The target was a dinitrogenase iron-molybdenum cofactor biosynthesis domain-containing protein from Eggerthellaceae.

Target sequence, possibly a single domain of the protein: MVVAVACNGLRIPALFAHATDLTFYRVDRGVIVGSRTIPLGDFPSQQRPDLVWSLGANALACRSIDVGSRAALEEKGVEVFLAQADDPASAVREYLHEAFLASDGLQEEALT

Starting antibody Fv, numbered sequentially along each chain: VH: QVQLKQSDAELVKPGASVKISCKASGYSFIFSFYHWVKQKPEQGLDWIGYIFLALNLTKYNEKFKDKVTLTADKSSSTASMHLNSLTSEDSAVYFCKREGLFGDYWGQGTTLTVSS VL: DILMTQSHKFMSTSVGDRVSITCKASQDIYNFLAWYQQKPGRSPKVLIYSASSRYTGVPDRFTGSGSGTDFTLTISNVQSEDLTDYFCQQYGKAPYTFGVGTKLELK

Predicted structure:
Amino acid sequence: MVVAVACNGLRIPALFAHATDLTFYRVDRGVIVGSRTIPLGDFPSQQRPDLVWSLGANALACRSIDVGSRAALEEKGVEVFLAQADDPASAVREYLHEAFLASDGLQEEALT
Amino acid sequence: QVQLKQSDAELVKPGASVKISCKASGYSFIFSFYHWVKQKPEQGLDWIGYIFLALNLTKYNEKFKDKVTLTADKSSSTASMHLNSLTSEDSAVYFCKREGLFGDYWGQGTTLTVSS
Amino acid sequence: DILMTQSHKFMSTSVGDRVSITCKASQDIYNFLAWYQQKPGRSPKVLIYSASSRYTGVPDRFTGSGSGTDFTLTISNVQSEDLTDYFCQQYGKAPYTFGVGTKLELK
């Protein structure tokens, strides 16, 4: 799977629209196996949600996001995750942890 | 497997036009950037532009905007570069490059010779 | 346009050595820098993207470093097949300009 993170270098901006770059993480069996950063300087802000899905992201992690961008991403099947982590890789791990817990009935079995 | 196959070498006269093609295989065509790069014999690589069909985006290096037109055809999975009003300065090897998220793939190059 | 300067057009080395090839940008490009290898008569091959990320299948002896305006490609334990041309390219702002290249030669 591929998880995109809205970035300002090694930091996560307060708002998706303020990102200067997108970092895409390839995840295999719950582990980050690669990443690539795409600069946003040549992409108008209204094109950026479309860039996320068209480059194959299954999810976008960001601190927060405007309603229009969120709607555009979700319309294309990209899950939006509001991360608490301070750096992109940690935001991906946070997402994977939360997604794993939400989708796995085995966790509920283990608690019971 | 991703492969890029470029059209054969061209020998053309000044003032003519030429189309150089780049056929992709092995994955979805419209979801990659197809860049074009010019390389003259001495050396030096010049980025010409790209086309990204998924979002109907084309971007040109200002240096080439009046010389080059970039197109892409989904049905044939082919990106094309059209060069007009050829002069000897257009003689070079031209590469297409597919930019994917986790890999770049280059065509084999197409040699263009503009000779009177 | 962002000018990419490779200060050495030619560099001499021996098999087994460590060599560093430099590239300077005329303005801040953050980490949006790629390194390419090109053998005579062949297409360029990407080695490094995002200044320091190795492309899949590139040997560990190739290391990219730097950010902002100053970038370095380091080749440790140089092999005979490494004696060829190396180019940097910025992709932070169009046009995505290249350095003129550095040719690595046998001493």

The structures and effects on binding described here were estimates from a structure prediction model, and none was measured.

The first design carried heavy-chain Y50T in CDR-H2, and its predicted affinity was about the same as that of the starting antibody. The tyrosine had only grazed F43, in a loop of the target, and the threonine made no consistent contact at all. Heavy-chain E99 picked up some packing against the target's R36. The ring at position 50 apparently contributed little, and the starting antibody remained the template.

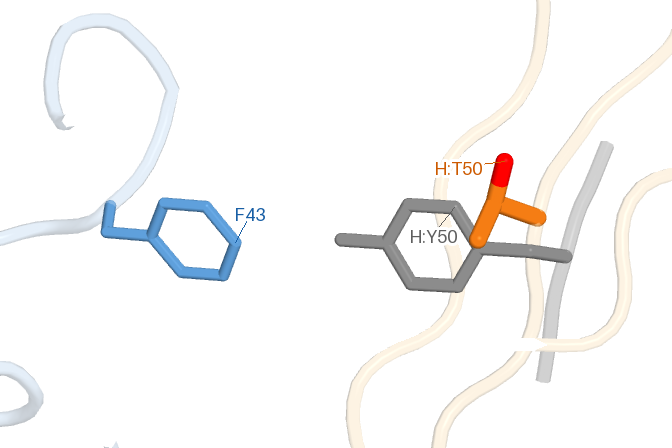
Heavy-chain Y50T is shown near target F43, with the old side chain in gray, the new one in orange and target residues in blue. These views use one predicted model apiece and draw its polar contacts as dashes; a bond that most other predictions lack is treated as absent in the text.

With heavy-chain G100W in CDR-H3, predicted affinity increased. The glycine had made a backbone hydrogen bond to R36, on a strand of the target, and the tryptophan kept that bond without adding a steady contact of its own. Elsewhere, light-chain Y30 came to rest against target G9, while heavy-chain F102 lost its packing on R36 and heavy-chain D104 lost its salt bridge to it. These contacts did not explain the gain, although replacing a flexible glycine may have helped to settle the loop. G100W became part of the template.

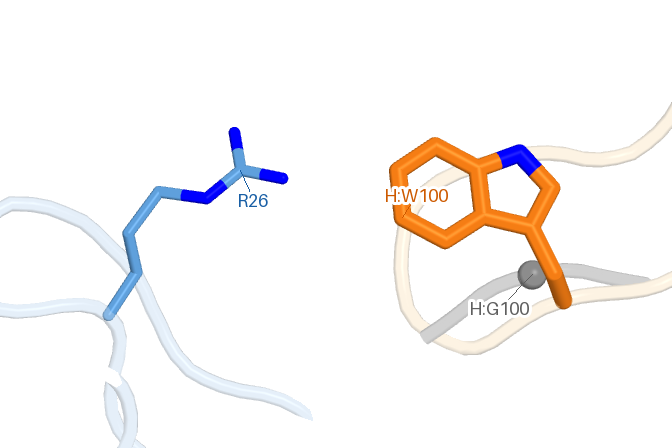
Heavy-chain G100W is shown with target R26.

The next design combined heavy-chain F102V with light-chain Y30S and was expected to be a much weaker binder. In CDR-H3, the phenylalanine had lain against the target's strand residues R26 and S35, whereas the valine only brushed R26. In CDR-L1, the serine gave up the tyrosine's contact with target G9. Heavy-chain L101 also lost a backbone hydrogen bond to R36, though the D104 salt bridge returned. A short, branched side chain probably could not cover the strand surface as a flat ring had, but this design alone could not divide the blame between the mutations. Neither was kept.

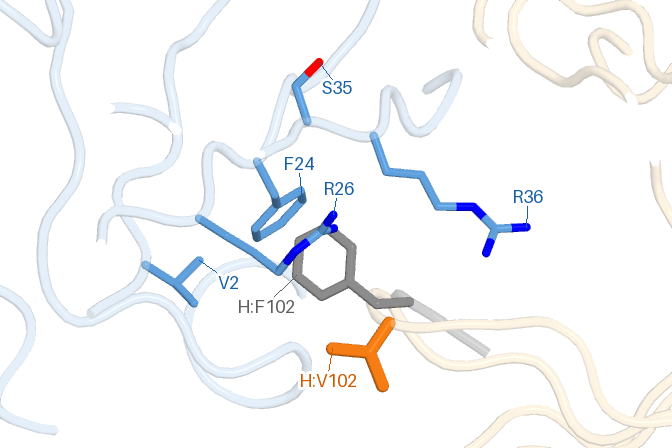
Heavy-chain F102V is shown with target V2, F24, R26, S35 and R36.

Heavy-chain Y50F/L57P, both in CDR-H2, made the antibody far less likely to bind, by the model. Position 50 skimmed target F43 with either ring, but the leucine at 57 had packed properly against F43, and the proline hardly reached it. Heavy-chain L101, F102 and D104 gained contacts with R36, while the W100 hydrogen bond and the light-chain Y30 contact disappeared. Since position 50 had already tolerated threonine, the proline was the likelier cause, though it was not tested alone. It shortened the hydrophobic reach toward F43 and may also have strained the backbone. The template stayed as it was.

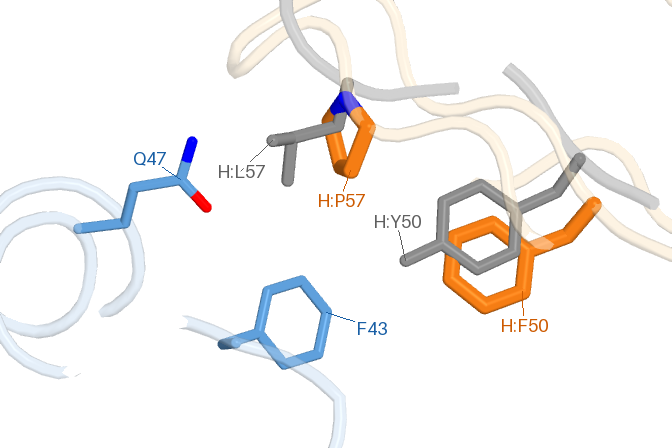
Heavy-chain Y50F/L57P is shown with target F43 and Q47.

Predicted affinity was higher with heavy-chain L55I. This CDR-H2 residue faced a helix of the target, where leucine and isoleucine both packed against D50 and L51. The differences lay farther away: heavy-chain L101 and F102 gained packing on R36, and light-chain F32 lost its contact with target D21. Isoleucine keeps the hydrophobic bulk of leucine but branches closer to the backbone, so it may have seated the antibody a little differently on the helix. The local contacts alone did not account for the improvement. L55I joined G100W in the template.

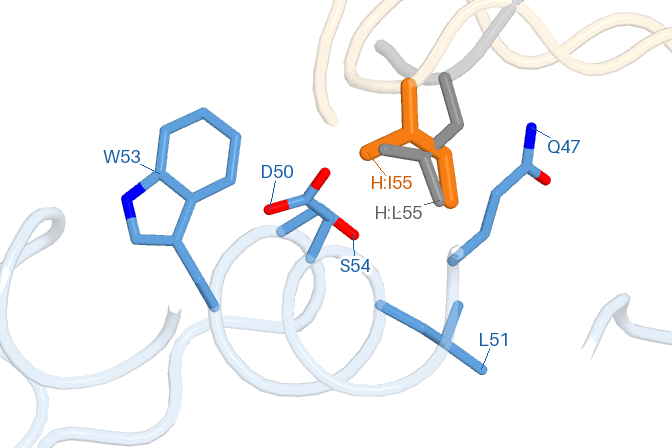
Heavy-chain L55I is shown with target Q47, D50, L51, W53 and S54.

For heavy-chain F31Y/I55D, predicted affinity was far lower. In the template, F31 of CDR-H1 had packed against the target's W53 and S54, and I55 against D50 and L51 on the same helix. The model could not place the mutant on the target with confidence, so there were no new contacts to interpret. Both mutations added polarity to a largely hydrophobic contact, and an aspartate beside the target's D50 would plausibly be repelled and costly to bury. The tyrosine hydroxyl could have contributed as well, and both mutations were discarded.

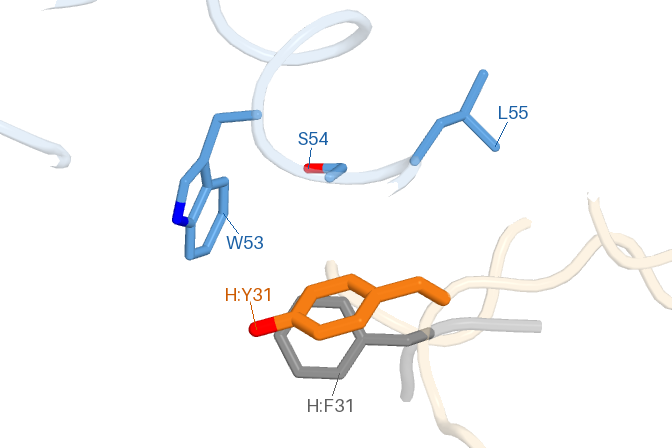
Heavy-chain F31Y is shown with target W53, S54 and L55.

Heavy-chain F33P in CDR-H1 also brought a large decrease in predicted affinity. The phenylalanine had packed against target F43, ring against ring, and the proline held no lasting contact with the target. The surrounding residues rearranged, with heavy-chain F52 reaching the target's L51 and L55, and heavy-chain I55 reaching F43. Meanwhile heavy-chain L101 and F102 lost their packing on R36, and light-chain F32 came away from I38. The new contacts evidently did not compensate. As with the design containing L57P, the loss could have reflected poorer cover for F43, the backbone constraint of proline, or both. The template kept F33.

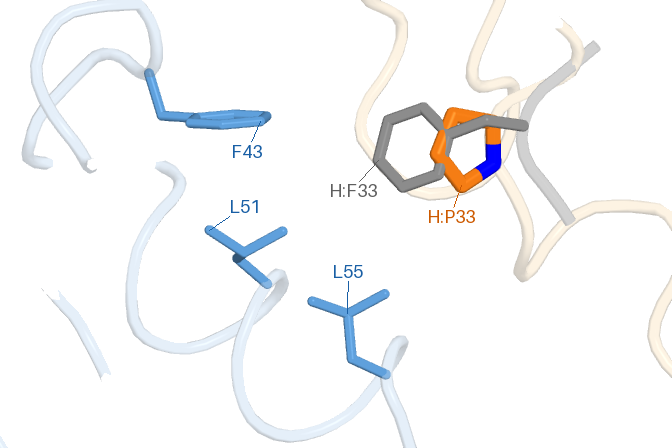
Heavy-chain F33P is shown with target F43, L51 and L55.

Light-chain Y49Q, in the framework, left predicted affinity essentially unchanged. The tyrosine had hydrogen-bonded to the backbone of target S35 and packed against R36. Glutamine preserved the hydrogen bond and lost the packing. Other contacts appeared, between heavy-chain I55 and target W53, heavy-chain L101 and target L55, and light-chain F32 and target D21. A polar group able to reach the strand backbone seemed sufficient here, or else the scattered gains offset the missing ring. The mutation was not adopted.

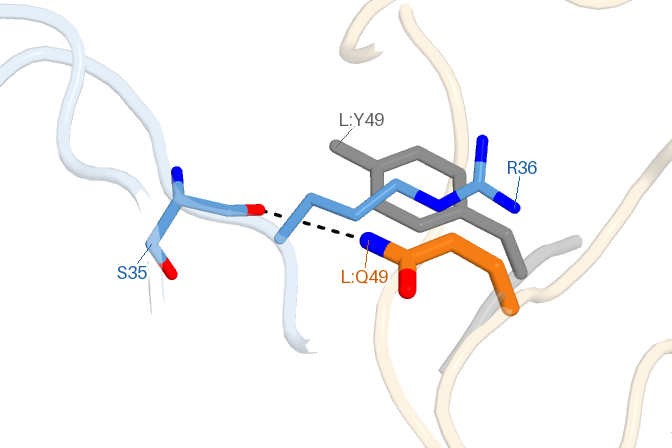
Light-chain Y49Q is shown with target S35 and R36.

The design with heavy-chain F102W and light-chain N31K was expected to be a stronger binder. The tryptophan retained the phenylalanine's contacts with target R26, S35 and R36 and extended them to V2 and F24. Its larger ring system offered more flat surface to the hydrophobic residues and arginine side chains on these strands, consistent with the poor showing of the design with valine here. In CDR-L1, the asparagine had made no steady contact, whereas the lysine packed against target T37 and hydrogen-bonded to it. Either mutation could have produced the gain, and both were carried into the template.

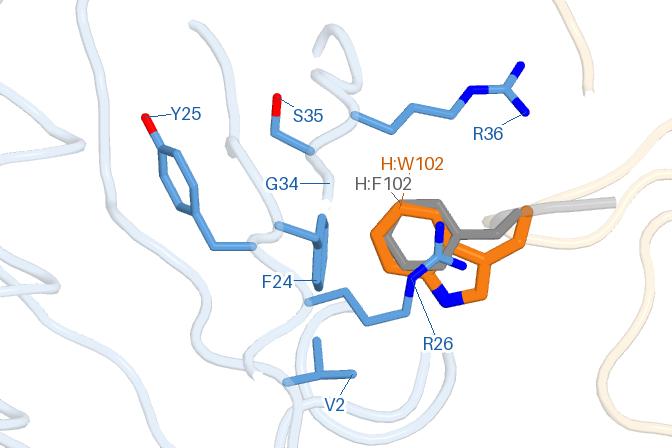
Heavy-chain F102W is shown with target V2, F24, Y25, R26, G34, S35 and R36.

Predicted affinity decreased with heavy-chain L101E. The leucine, in CDR-H3, had packed against the target's F24, R36, I38 and L55, bridging the strands and the helix. Glutamate kept the backbone hydrogen bond to R36 but lost all of that packing, and it formed no salt bridge despite the nearby arginine. The site most likely needed a nonpolar side chain, since a carboxylate among phenylalanine, isoleucine and leucine gives up its hydration for little in return. L101 stayed in the template.

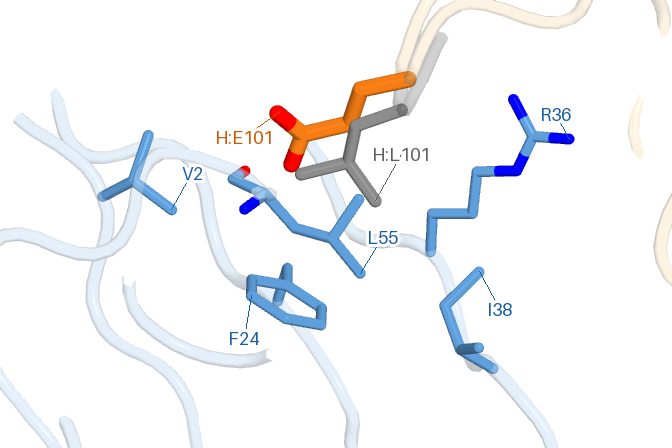
Heavy-chain L101E is shown with target V2, F24, R36, I38 and L55.

Light-chain K31T gave a design about as likely to bind as the template, by the model. The threonine lost both the hydrogen bond and the packing that the lysine had made with target T37. Two hydrogen bonds reappeared elsewhere, from the heavy-chain W100 backbone to R36 and from light-chain Y49 to the S35 backbone. The lysine's contacts therefore looked dispensable, which suggested that F102W had supplied most of the benefit when the two were introduced together. With nothing gained, the template retained K31.

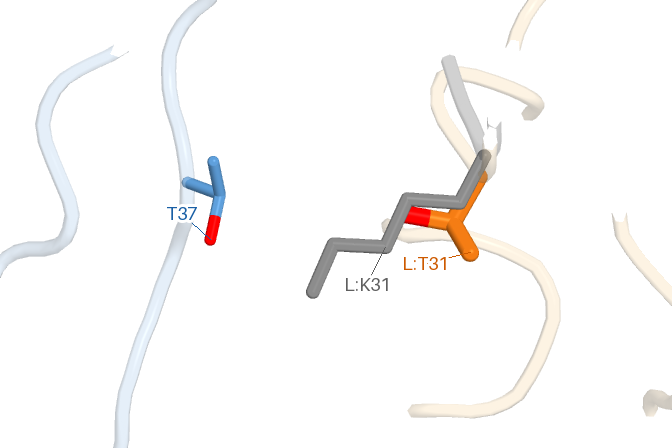
Light-chain K31T is shown with target T37.

Light-chain Y91M in CDR-L3 made no appreciable difference to predicted affinity. The tyrosine had packed on target P39, and the methionine touched it only lightly, while the heavy-chain W100 backbone again bonded to R36. Aromatic rings often stack favorably on proline, but this pairing seemed to add little that the rest of the interface could not supply, perhaps because light-chain F32 also lay against P39. The tyrosine was left in place.

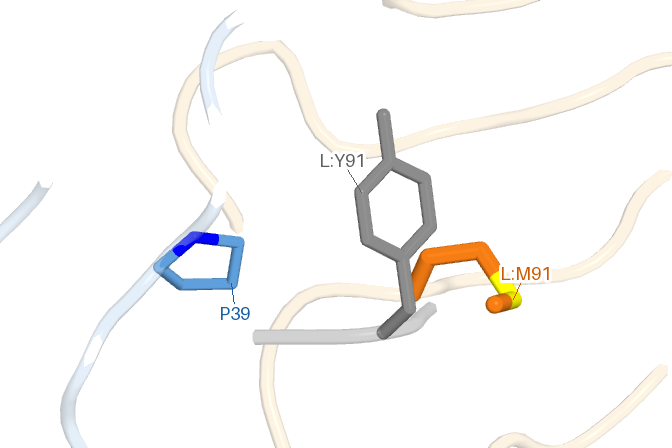
Light-chain Y91M is shown with target P39.

With light-chain Y55F in CDR-L2, predicted affinity again held steady. Removing the hydroxyl removed a hydrogen bond to target R36, and the remaining ring made only glancing contact. The hydrogen bonds from heavy-chain W100 to R36 and from light-chain Y49 to S35 both returned. R36 had several partners in the antibody, including a salt bridge with heavy-chain E99, which may be why one hydrogen bond could be spared. The template was unchanged.

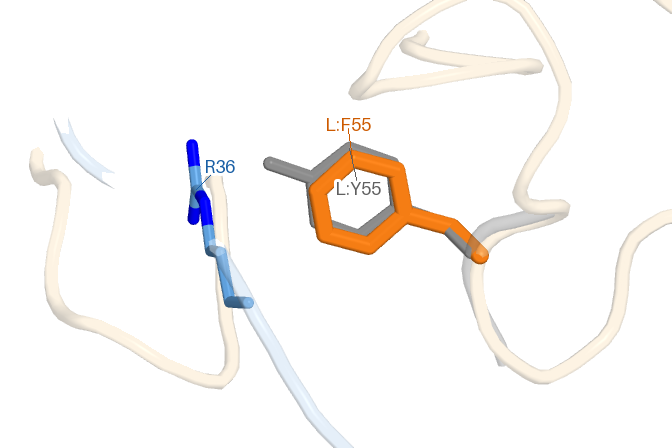
Light-chain Y55F is shown with target R36.

The design carrying light-chain Y30N was expected to bind about as well as the template. The tyrosine had rested on G9, in a target loop, and the asparagine found no stable partner. Light-chain F32 lost its packing on I38, and light-chain Y49 regained its bond to the S35 backbone. The G9 contact thus appeared to matter little. That pointed to heavy-chain F102V as the main liability in its earlier pairing with light-chain Y30S, although the substitution and template differed. Y30N was not carried forward.

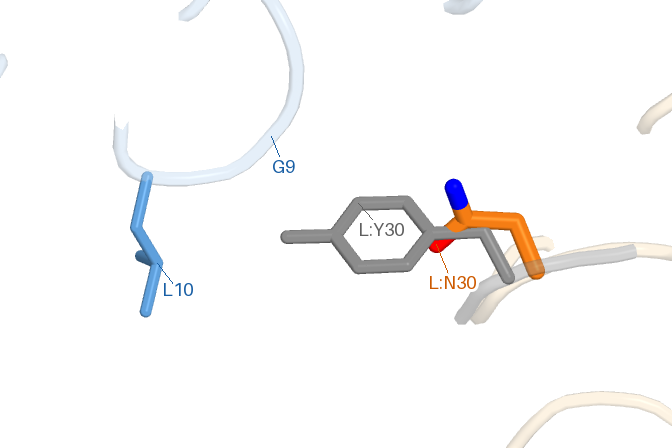
Light-chain Y30N is shown with target G9 and L10.

Light-chain G92V in CDR-L3 was likewise neutral for predicted affinity. Glycine and valine both lay just within reach of target P39 and D42, and no other contacts changed. There was apparently room for a small branched side chain, but it found no useful surface to pack against. The template kept its glycine.

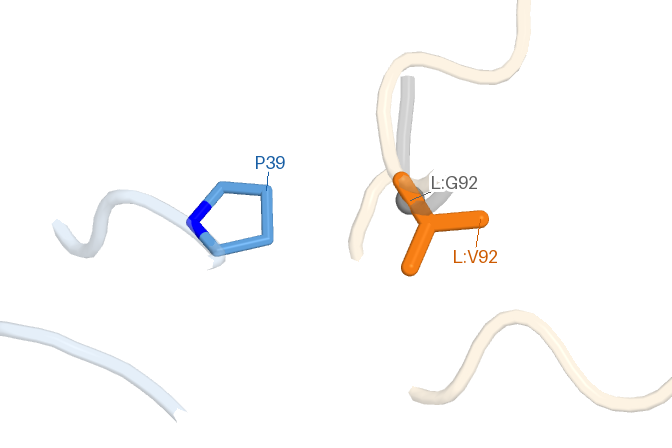
Light-chain G92V is shown with target P39.

The best design overall was the template carrying heavy-chain L55I/G100W/F102W and light-chain N31K. It was expected to be a much stronger binder than the starting antibody, and its interface was modelled with confidence.

Its sequence was: VH: QVQLKQSDAELVKPGASVKISCKASGYSFIFSFYHWVKQKPEQGLDWIGYIFLAINLTKYNEKFKDKVTLTADKSSSTASMHLNSLTSEDSAVYFCKREWLWGDYWGQGTTLTVSS VL: DILMTQSHKFMSTSVGDRVSITCKASQDIYKFLAWYQQKPGRSPKVLIYSASSRYTGVPDRFTGSGSGTDFTLTISNVQSEDLTDYFCQQYGKAPYTFGVGTKLELK

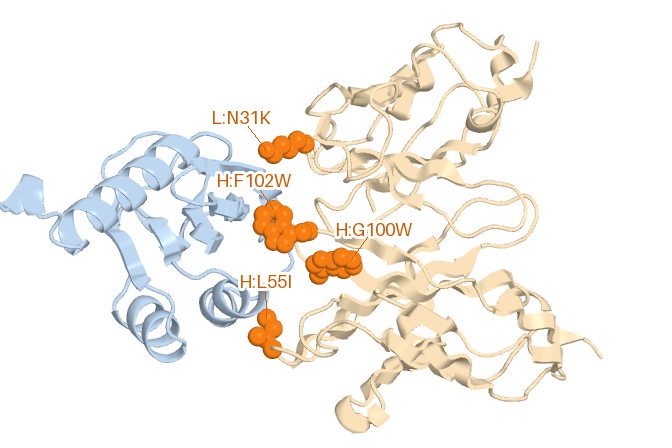
The whole final complex is shown with the target in pale blue, the antibody in pale orange and the side chains that differ from the start as orange spheres.

Taken together, the predictions favored hydrophobic coverage of the target's strands, its helix and the F43 loop, mostly by the heavy chain. On the strands, they favored a large aromatic at heavy-chain 102, with tryptophan spanning target V2, F24, R26, S35 and R36, and a nonpolar residue at heavy-chain 101 against F24, I38 and the target's L55. Tryptophan was preferred to glycine at heavy-chain 100, for reasons the contacts left unclear. On the helix, isoleucine at heavy-chain 55 did best against D50 and L51, alongside heavy-chain F31 on W53 and S54. Target F43 was best served by keeping heavy-chain F33 and L57.

The salt bridge from heavy-chain E99 to R36 and the hydrogen bonds from light-chain A94 and Y96 to D42 were present in both the starting and final designs, but those residues were never mutated, so their importance remained untested. Heavy-chain 50 and light-chain 30, 31, 49, 55, 91 and 92 each accepted a substitution with little predicted effect. The designs the model disfavored put an acidic side chain into the hydrophobic contacts at heavy-chain 55 or 101, a proline at heavy-chain 33 or 57, or a small residue at heavy-chain 102, though only L101E and F33P were tested on their own.